The target was a STAS/SEC14 domain-containing protein from Gammaproteobacteria: MLRIAPFKSDAEHVVPLEVDGEIGAQDFSNIVSTIEKRLEQHDTLRLYVEIKSLGGMSASTVFSELKDSIKHWDRFDKLAVVTDVEGVRTATTVIDKLAPKLECKTYRFDERESARQWVTA

The starting binder was a nanobody, numbered sequentially along its chain: EVKLVESGGGLVQPGGSLRLSCAASGSSSIFLLMGWYRQTPGKQRDLVADIVDDGITEYGDSVKGRFTISRDNTKNTVYLQMNSLKPEDTAVYYCYGFNSPSSNYWGQGTQVTVSS

A model of the two together, with the target as the first chain:
């Protein structure tokens, strides 16, 4: 499941997402609709993604599906990933190779406040 | 058509070793990421290990220090050396590959059984 998650209201240019288990096509459609609305109000957006569980998906699969679903990927400049799930460090290395303009950082859940501060800065 | 074909699974005693191989066919480019996931009945697939085309690796906590992943980019092949095998390592092992532009592939799986 992929959904818009709660986030502090000060950062309307940050799209907060939660991944908890396998992701369906409707989940992506809902996220795309939200992103399109926020791009009407902001020139660039950022992503803050909490990953609780991948439901057997690889972390690179999640990134690939987000990238394919978001047509305006060039309008994102930061990606913060918060997770204790294994496989994210290698997936972030792949992301850096595919999207060099996008700054990506990974955090554990006990570092969430650092992630929030970095992605809003 | 891109296919990932696993080999090297089988039955082994606790403390033993196995080496898994996974060859990618039908691709003109090397995969950015290759690796292994495993699944036991009733559970989701978990990362065992993966490796980026430049050699950066990540391991699942339960296999760290016992398993070693490597790849041969000239053959588009990934290997998993599994040492000090335990009964809890019993699972179906799936090869995984991620390629640019943004395609991911799974093998059909190979059974590894660690039992007396």
């Amino acid at each position: 499941m992929l959904r818009i998650a709660p986030f502090k209201s000060d950062a309307e240019h940050v799209v907060p997402l939660e991944v908890d288990g396998e992701i369906g096509a409707q989940d992506f459609s809902n996220i795309v609709s939200t992103i399109e609305k926020r791009l009407e109000q902001h020139d660039t957006l950022r992503l803050y993604v909490e990953i609780k569980s991948l439901g057997g998906m690889s972390a690179s699969t999640v990134f690939s599906e987000l990238k394919d679903s978001i047509k305006h990927w060039d309008r994102f400049d930061k990606l913060a990933v918060v997770t204790d799930v294994e496989g994210v460090r290698t997936a972030t290395t792949v992301i850096d190779k595919l999207a060099p303009k996008l700054e990506c950082k990974t955090y554990r859940f006990d570092e969430r406040e650092s992630a929030r501060q970095w992605v809003t800065a | 058509e891109v296919k990932l074909v696993e080999s090297g699974g089988g039955l082994v005693q606790p403390g033993g070793s196995l080496r898994l191989s996974c060859a990618a066919s039908g691709s003109s480019s090397i995969f950015l990421l290759m690796g292994w996931y495993r699944q036991t009945p009733g559970k989701q697939r978990d990362l065992v290990a993966d490796i980026v085309d430049d050699g950066i690796t990540e391991y699942g906590d339960s296999v760290k220090g016992r398993f070693t992943i490597s790849r041969d980019n000239t053959k588009n092949t990934v290997y998993l050396q599994m040492n000090s095998l335990k009964p809890e390592d019993t699972a179906v092992y799936y090869c995984y590959g991620f390629n640019s532009p943004s395609s991911n592939y799974w093998g059909q799986g190979t059974q590894v059984t660690v039992s007396s």

All structures and effects reported here were predicted by computation, and none was measured.

The first design combined I56->D, Y96->L and P101->D and was computed to be strongly unfavorable. In the parent, CDR2 residue I56 grazed target R89, T90 and T93. In CDR3, Y96 hydrogen-bonded to target S58, S60 and T61, while P101 had no stable partner. Leucine cannot make those bonds, but the variant could not be placed reliably on the target, leaving the cause unresolved.

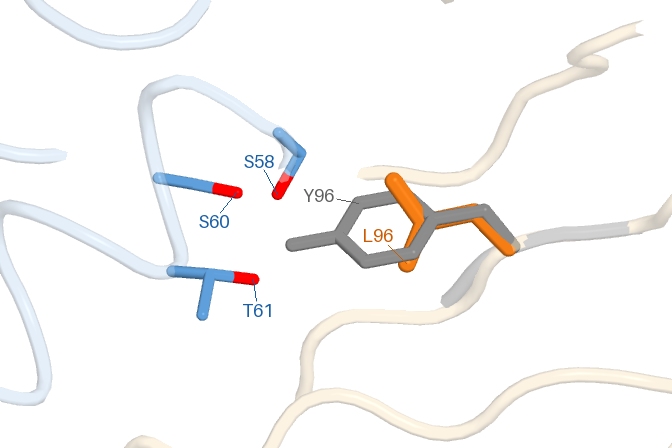
Y96->L overlaid on the parent's pose near target S58, S60 and T61, with the old side chain gray, the new one orange and target residues blue. In every panel, a dashed line is a polar contact in that particular model; the text follows the consensus of the predictions, so the two can differ.

Pairing L33->M with D53->N was also computed to be highly unfavorable. L33 in CDR1 had rested against V94 of a target helix, and D53 in CDR2 had formed a salt bridge with target K97. No dependable complex emerged. Neutralizing the aspartate may have been costly, although the more flexible methionine could also have contributed.

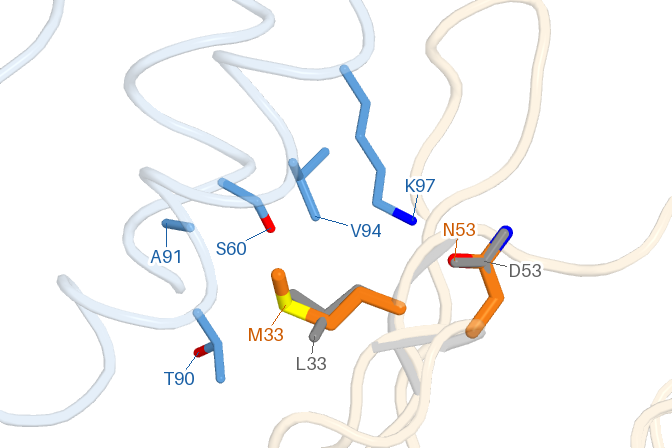
L33->M and D53->N overlaid on the parent's pose near target T90, A91, V94 and K97.

For I56->D, E58->A and Y96->L, the computed effect was markedly unfavorable. CDR2 residue E58 had hydrogen-bonded to the backbone of target G87, R89 and T90 and to the T90 side chain. A carboxylate suits the exposed amides at the start of a helix, and alanine offers no substitute. This loss was a plausible cause, but the binding mode was uncertain and two other positions had changed.

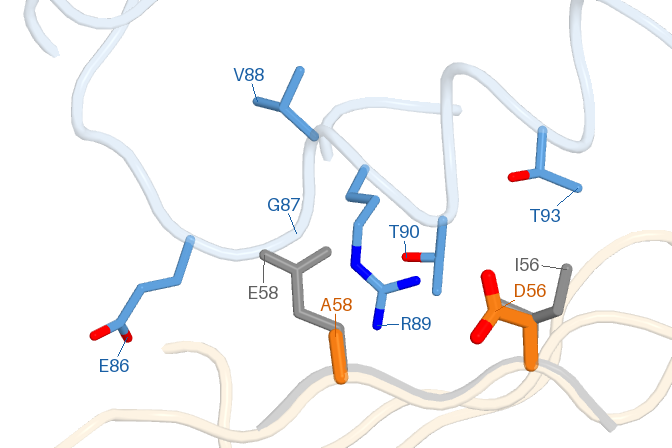
E58->A and I56->D overlaid on the parent's pose near target G87, R89, T90 and T93.

L32->V, F98->L and S102->D together were computed to be very unfavorable. L32 in CDR1 and F98 in CDR3 had both covered target V94 and L98, and binder S102 had hydrogen-bonded to target D68. Smaller side chains may have left the nonpolar patch underfilled, and the new aspartate may have repelled D68. The model gave no trustworthy arrangement in which to check either idea.

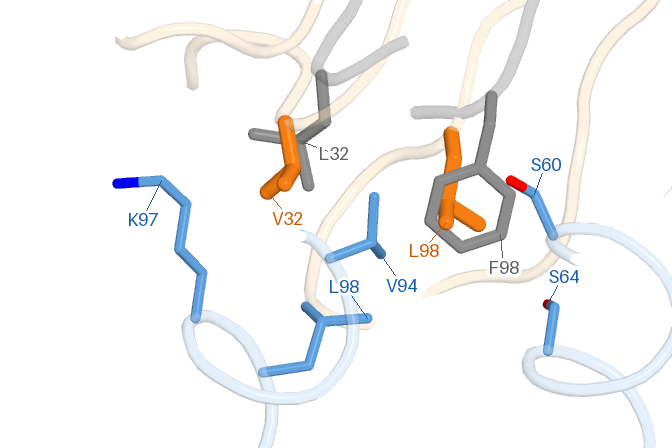
F98->L and L32->V near target S60, S64, V94 and L98.

A design carrying D50->Y, Y96->R and F98->Y was computed to be sharply unfavorable. CDR2 residue D50 had hydrogen-bonded to target T90, and tyrosine demanded much more room. The CDR3 substitutions brought a positive charge toward target S58 and S60 and a hydroxyl toward the patch around V94. Any of these might have disturbed the fit, which could no longer be modelled with confidence.

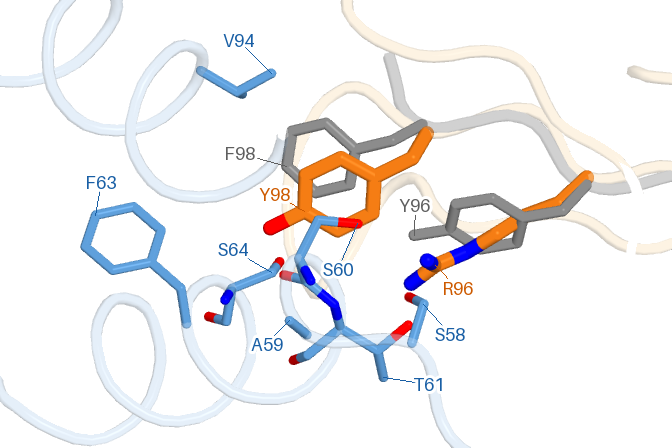
F98->Y and Y96->R overlaid on the parent's pose near target S58, S60, T61, F63 and V94.

Y96->L with P101->D was computed to be favorable, and this design became the parent. L96 gave up the tyrosine's hydrogen bonds and only brushed target S58 and S60, while D101 had no lasting contact. Binder N104 gained a hydrogen bond to target S60, and E58 reached target E86, but binder S102 lost its bond to target D68. These exchanges did not clearly explain the gain. The first design differed only by I56->D, so that substitution had been harmful in this background.

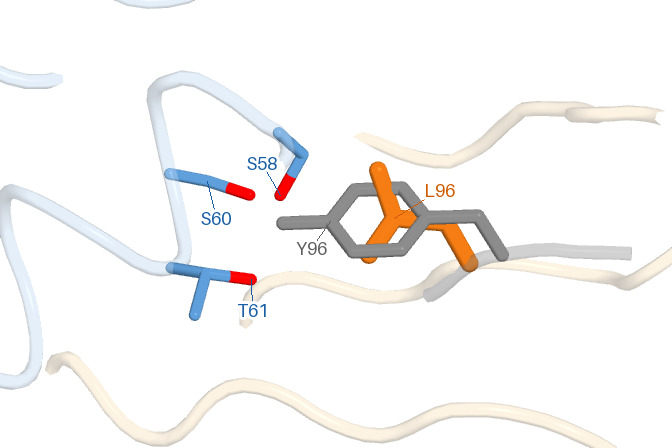
Y96->L near target S58, S60 and T61.

The combination of L33->F, S100->A and S103->G was computed to be strongly unfavorable, and its placement was unreliable. Binder L33 had lain against target A91, S100 had skimmed target L98, and S103 had no regular partner. Phenylalanine may have been too bulky against the helix, or glycine may have loosened CDR3.

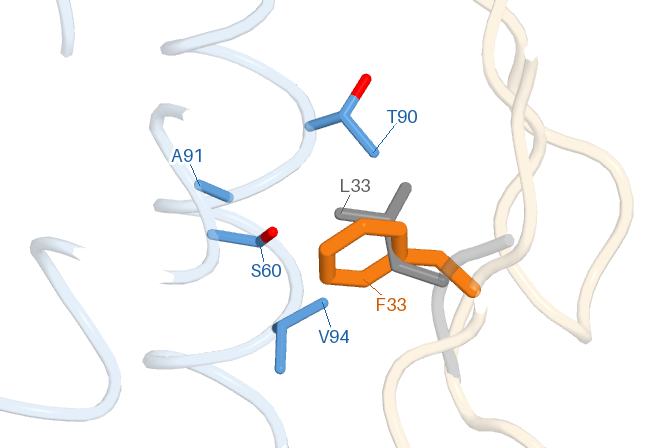
L33->F near target T90, A91 and V94.

Introducing F98->W, S103->D and N104->T was computed to be favorable, and all three were carried forward. W98 kept the phenylalanine's contacts with target S60, F63, V94 and L98 and extended to A91 and I95. T104 preserved the hydrogen bond to target S60 but lost contact with T61, and D103 remained unengaged. Binder L33 also settled against target T90 and V94. Fuller coverage of the nonpolar surface by the larger ring was the likeliest explanation, though tryptophan was not tested alone.

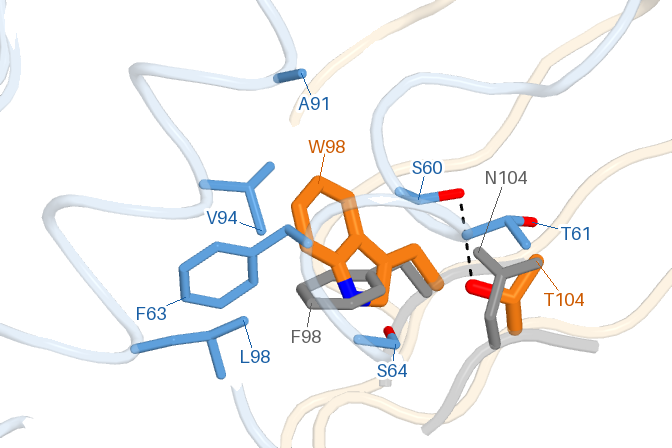
F98->W and N104->T near target S60, F63, A91, V94 and L98.

D53->R plus E58->N had a large unfavorable computed effect. Arginine put a positive charge where the binder had paired with target K97. Asparagine was shorter than the glutamate that had bonded to target G87, R89 and T90, and it carried no charge. Both polar attachments were probably compromised, and no well-defined complex was obtained.

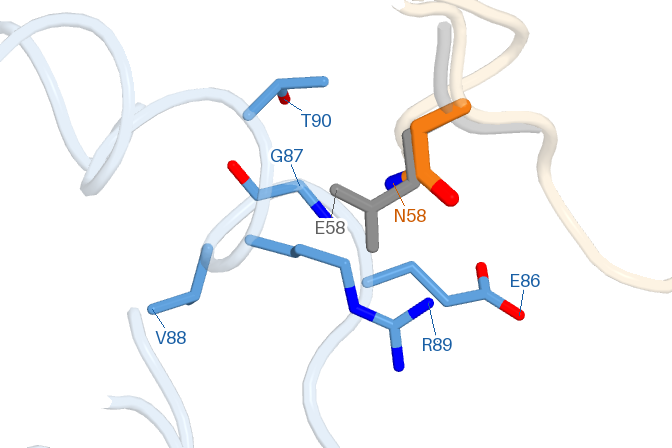
E58->N overlaid on the parent's pose near target G87, R89 and T90.

With E58->D, W98->I and D103->N, the result was computed to be very unfavorable. Here the complex remained interpretable. D58 still bonded to target R89 and T90 but lost the G87 backbone bond and the contact with E86. I98 touched only target S60 and S64, abandoning F63, A91, V94, I95 and L98, and binder L32 and V52 also lost V94. N103 made no persistent contact. The shorter side chains at 58 and 98 appeared unable to reach all their former partners.

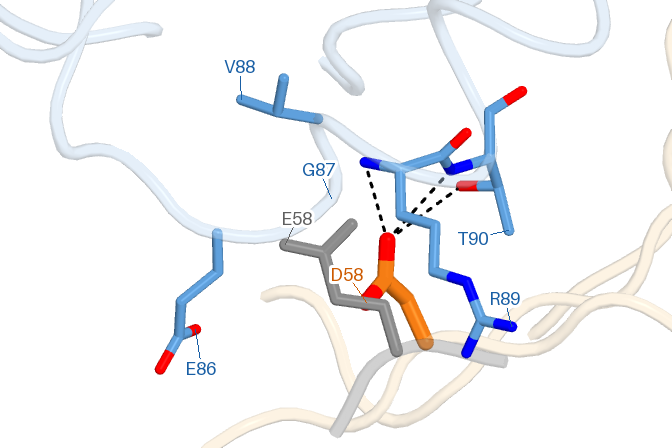
E58->D near target E86, G87, R89 and T90.

The substitutions L33->F, D53->A and I56->M were computed to be highly unfavorable. Binder L33 had contacted target T90 and V94, whereas I56 had been peripheral, near T90 and T93. Alanine removed the charge that paired D53 with target K97. That loss or crowding by phenylalanine could account for the result, but the variant's position was too uncertain to tell.

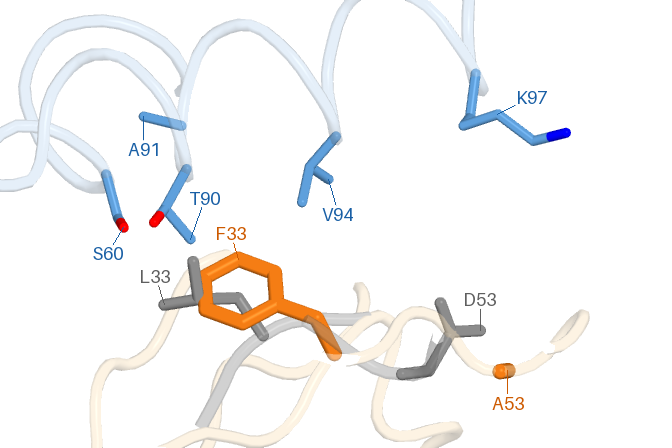
L33->F and D53->A near target T90, V94 and K97.

D50->Q, I56->D and T104->N were jointly computed to be favorable, giving a new parent. The longer Q50 kept the hydrogen bond to target T90 and added one to the G87 backbone. D56 replaced a marginal contact with a salt bridge to target R89, and binder T57 regained its backbone bond to that residue. The restored N104 kept the bond to target S60 and sat more closely against it. Since I56->D had been harmful earlier, its effect evidently depended on context. Removing the charge at 50 may have made another acid in CDR2 tolerable.

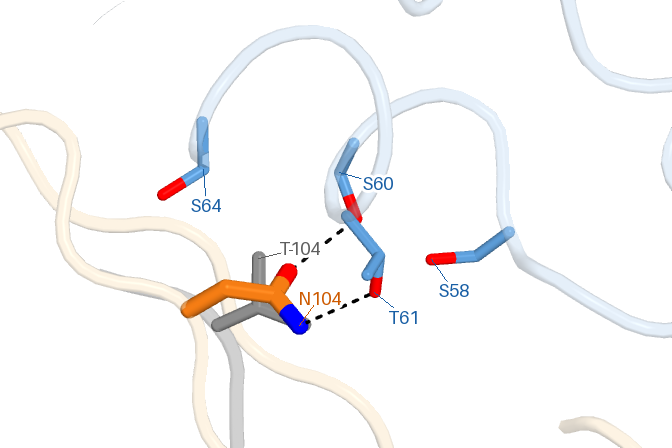
T104->N near target S58, S60 and T61.

A markedly unfavorable effect was computed for D53->R, Y59->L and L96->N. In the parent, binder Y59 had made only glancing contact with target E86, as had L96 with target S58 and S60. The variant found no convincing placement. Charge reversal opposite target K97 was the clearest suspect, although the other substitutions could have altered the nanobody's own packing.

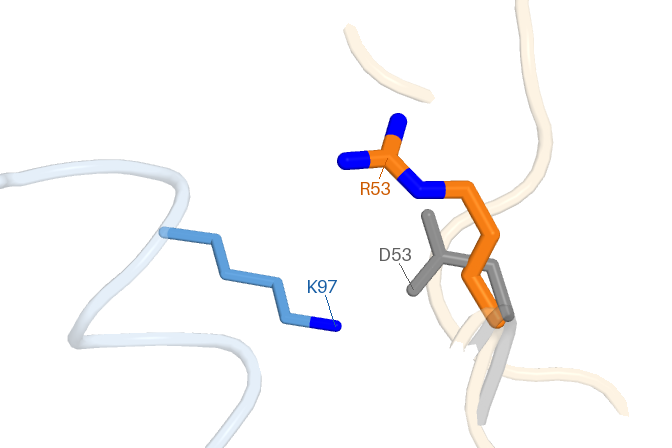
D53->R overlaid on the parent's pose near target K97.

L32->I together with E58->Q was computed to be strongly unfavorable. Isoleucine moved the branch point of the side chain that had covered target V94 and L98. Glutamine kept the glutamate's length but removed its charge beside the backbone of target G87 and T90. The loss of a reliable complex after such conservative changes suggested that at least one site had exacting requirements.

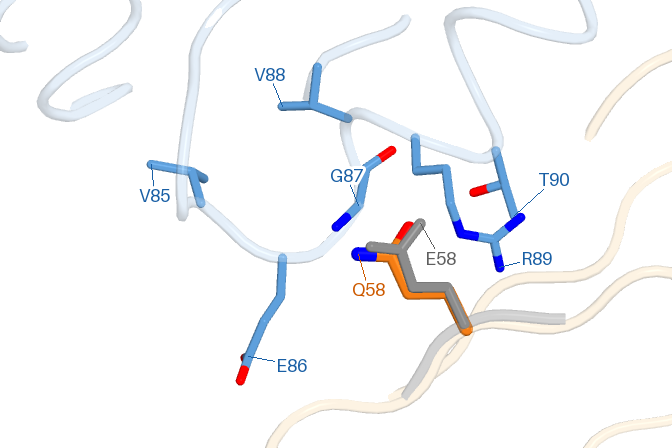
E58->Q overlaid on the parent's pose near target G87, R89 and T90.

Combining E58->L, S100->L and S102->R was computed to be sharply unfavorable, and the binding mode became uncertain. Leucine at 58 could not hydrogen-bond to target G87 or T90, and leucine at 100 added bulk near target L98. Binder S102 had made a backbone hydrogen bond with target S64 and nestled against K67 and L98, so arginine may have introduced crowding and charge repulsion there.

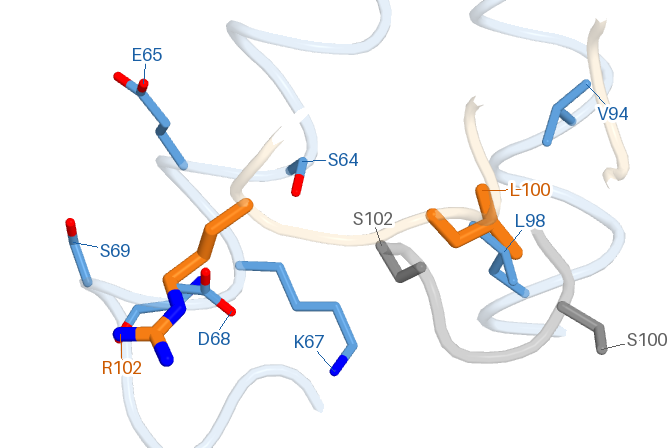
S102->R and S100->L overlaid on the parent's pose near target S64, K67, D68 and L98.

For V52->K, D56->L and N104->Q, the computed outcome was very unfavorable. Lysine placed a charge where CDR2 residue V52 had lain against target T90 and V94. Leucine could not maintain the salt bridge to target R89, and glutamine lengthened the side chain bonded to target S60. With no credible complex, these effects could not be separated.

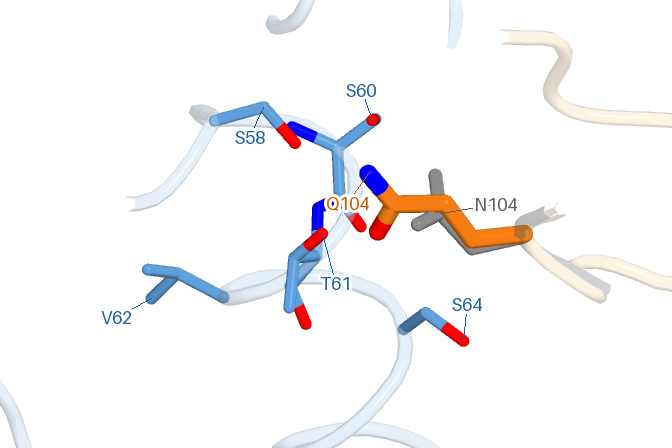
N104->Q overlaid on the parent's pose near target S58, S60 and T61.

The best design carried D50->Q, I56->D, Y96->L, F98->W, P101->D and S103->D. It was computed to be far more favorable than the starting nanobody, and its interface was predicted with confidence.

Final sequence: EVKLVESGGGLVQPGGSLRLSCAASGSSSIFLLMGWYRQTPGKQRDLVAQIVDDGDTEYGDSVKGRFTISRDNTKNTVYLQMNSLKPEDTAVYYCLGWNSDSDNYWGQGTQVTVSS

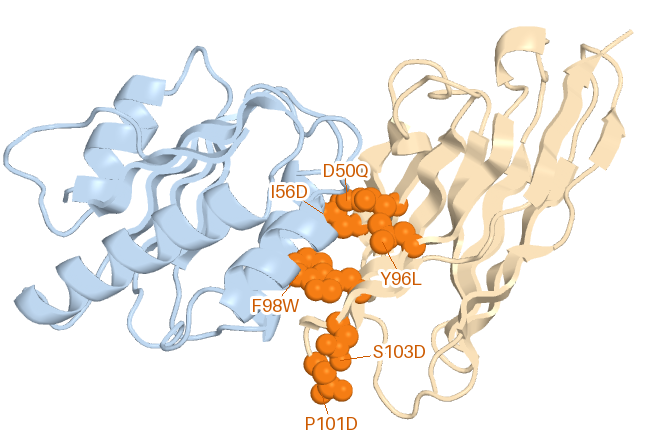
The whole final complex, with the target pale blue, the binder pale orange and side chains that differ from the start shown as orange spheres.

Overall, the predictions favored a nonpolar center bordered by acidic and hydrogen-bonding side chains. Binder W98 supplied a large ring against target F63, A91, V94 and L98, supported by L32, L33 and V52 around V94. Binder E58 and Q50 bonded to target G87 and T90, D53 and D54 paired with target K97, and D56 paired with target R89, though it was accepted only alongside Q50 and N104. Near target S60, a compact polar residue at binder position 104 sufficed, and the tyrosine at 96 was dispensable.

The predictions argued against replacing binder E58 or D53, shrinking the ring at 98, reshaping L32 or L33, or adding positive charge at the interface. Because every design changed several residues, these preferences describe recurring patterns more firmly than they describe any single substitution.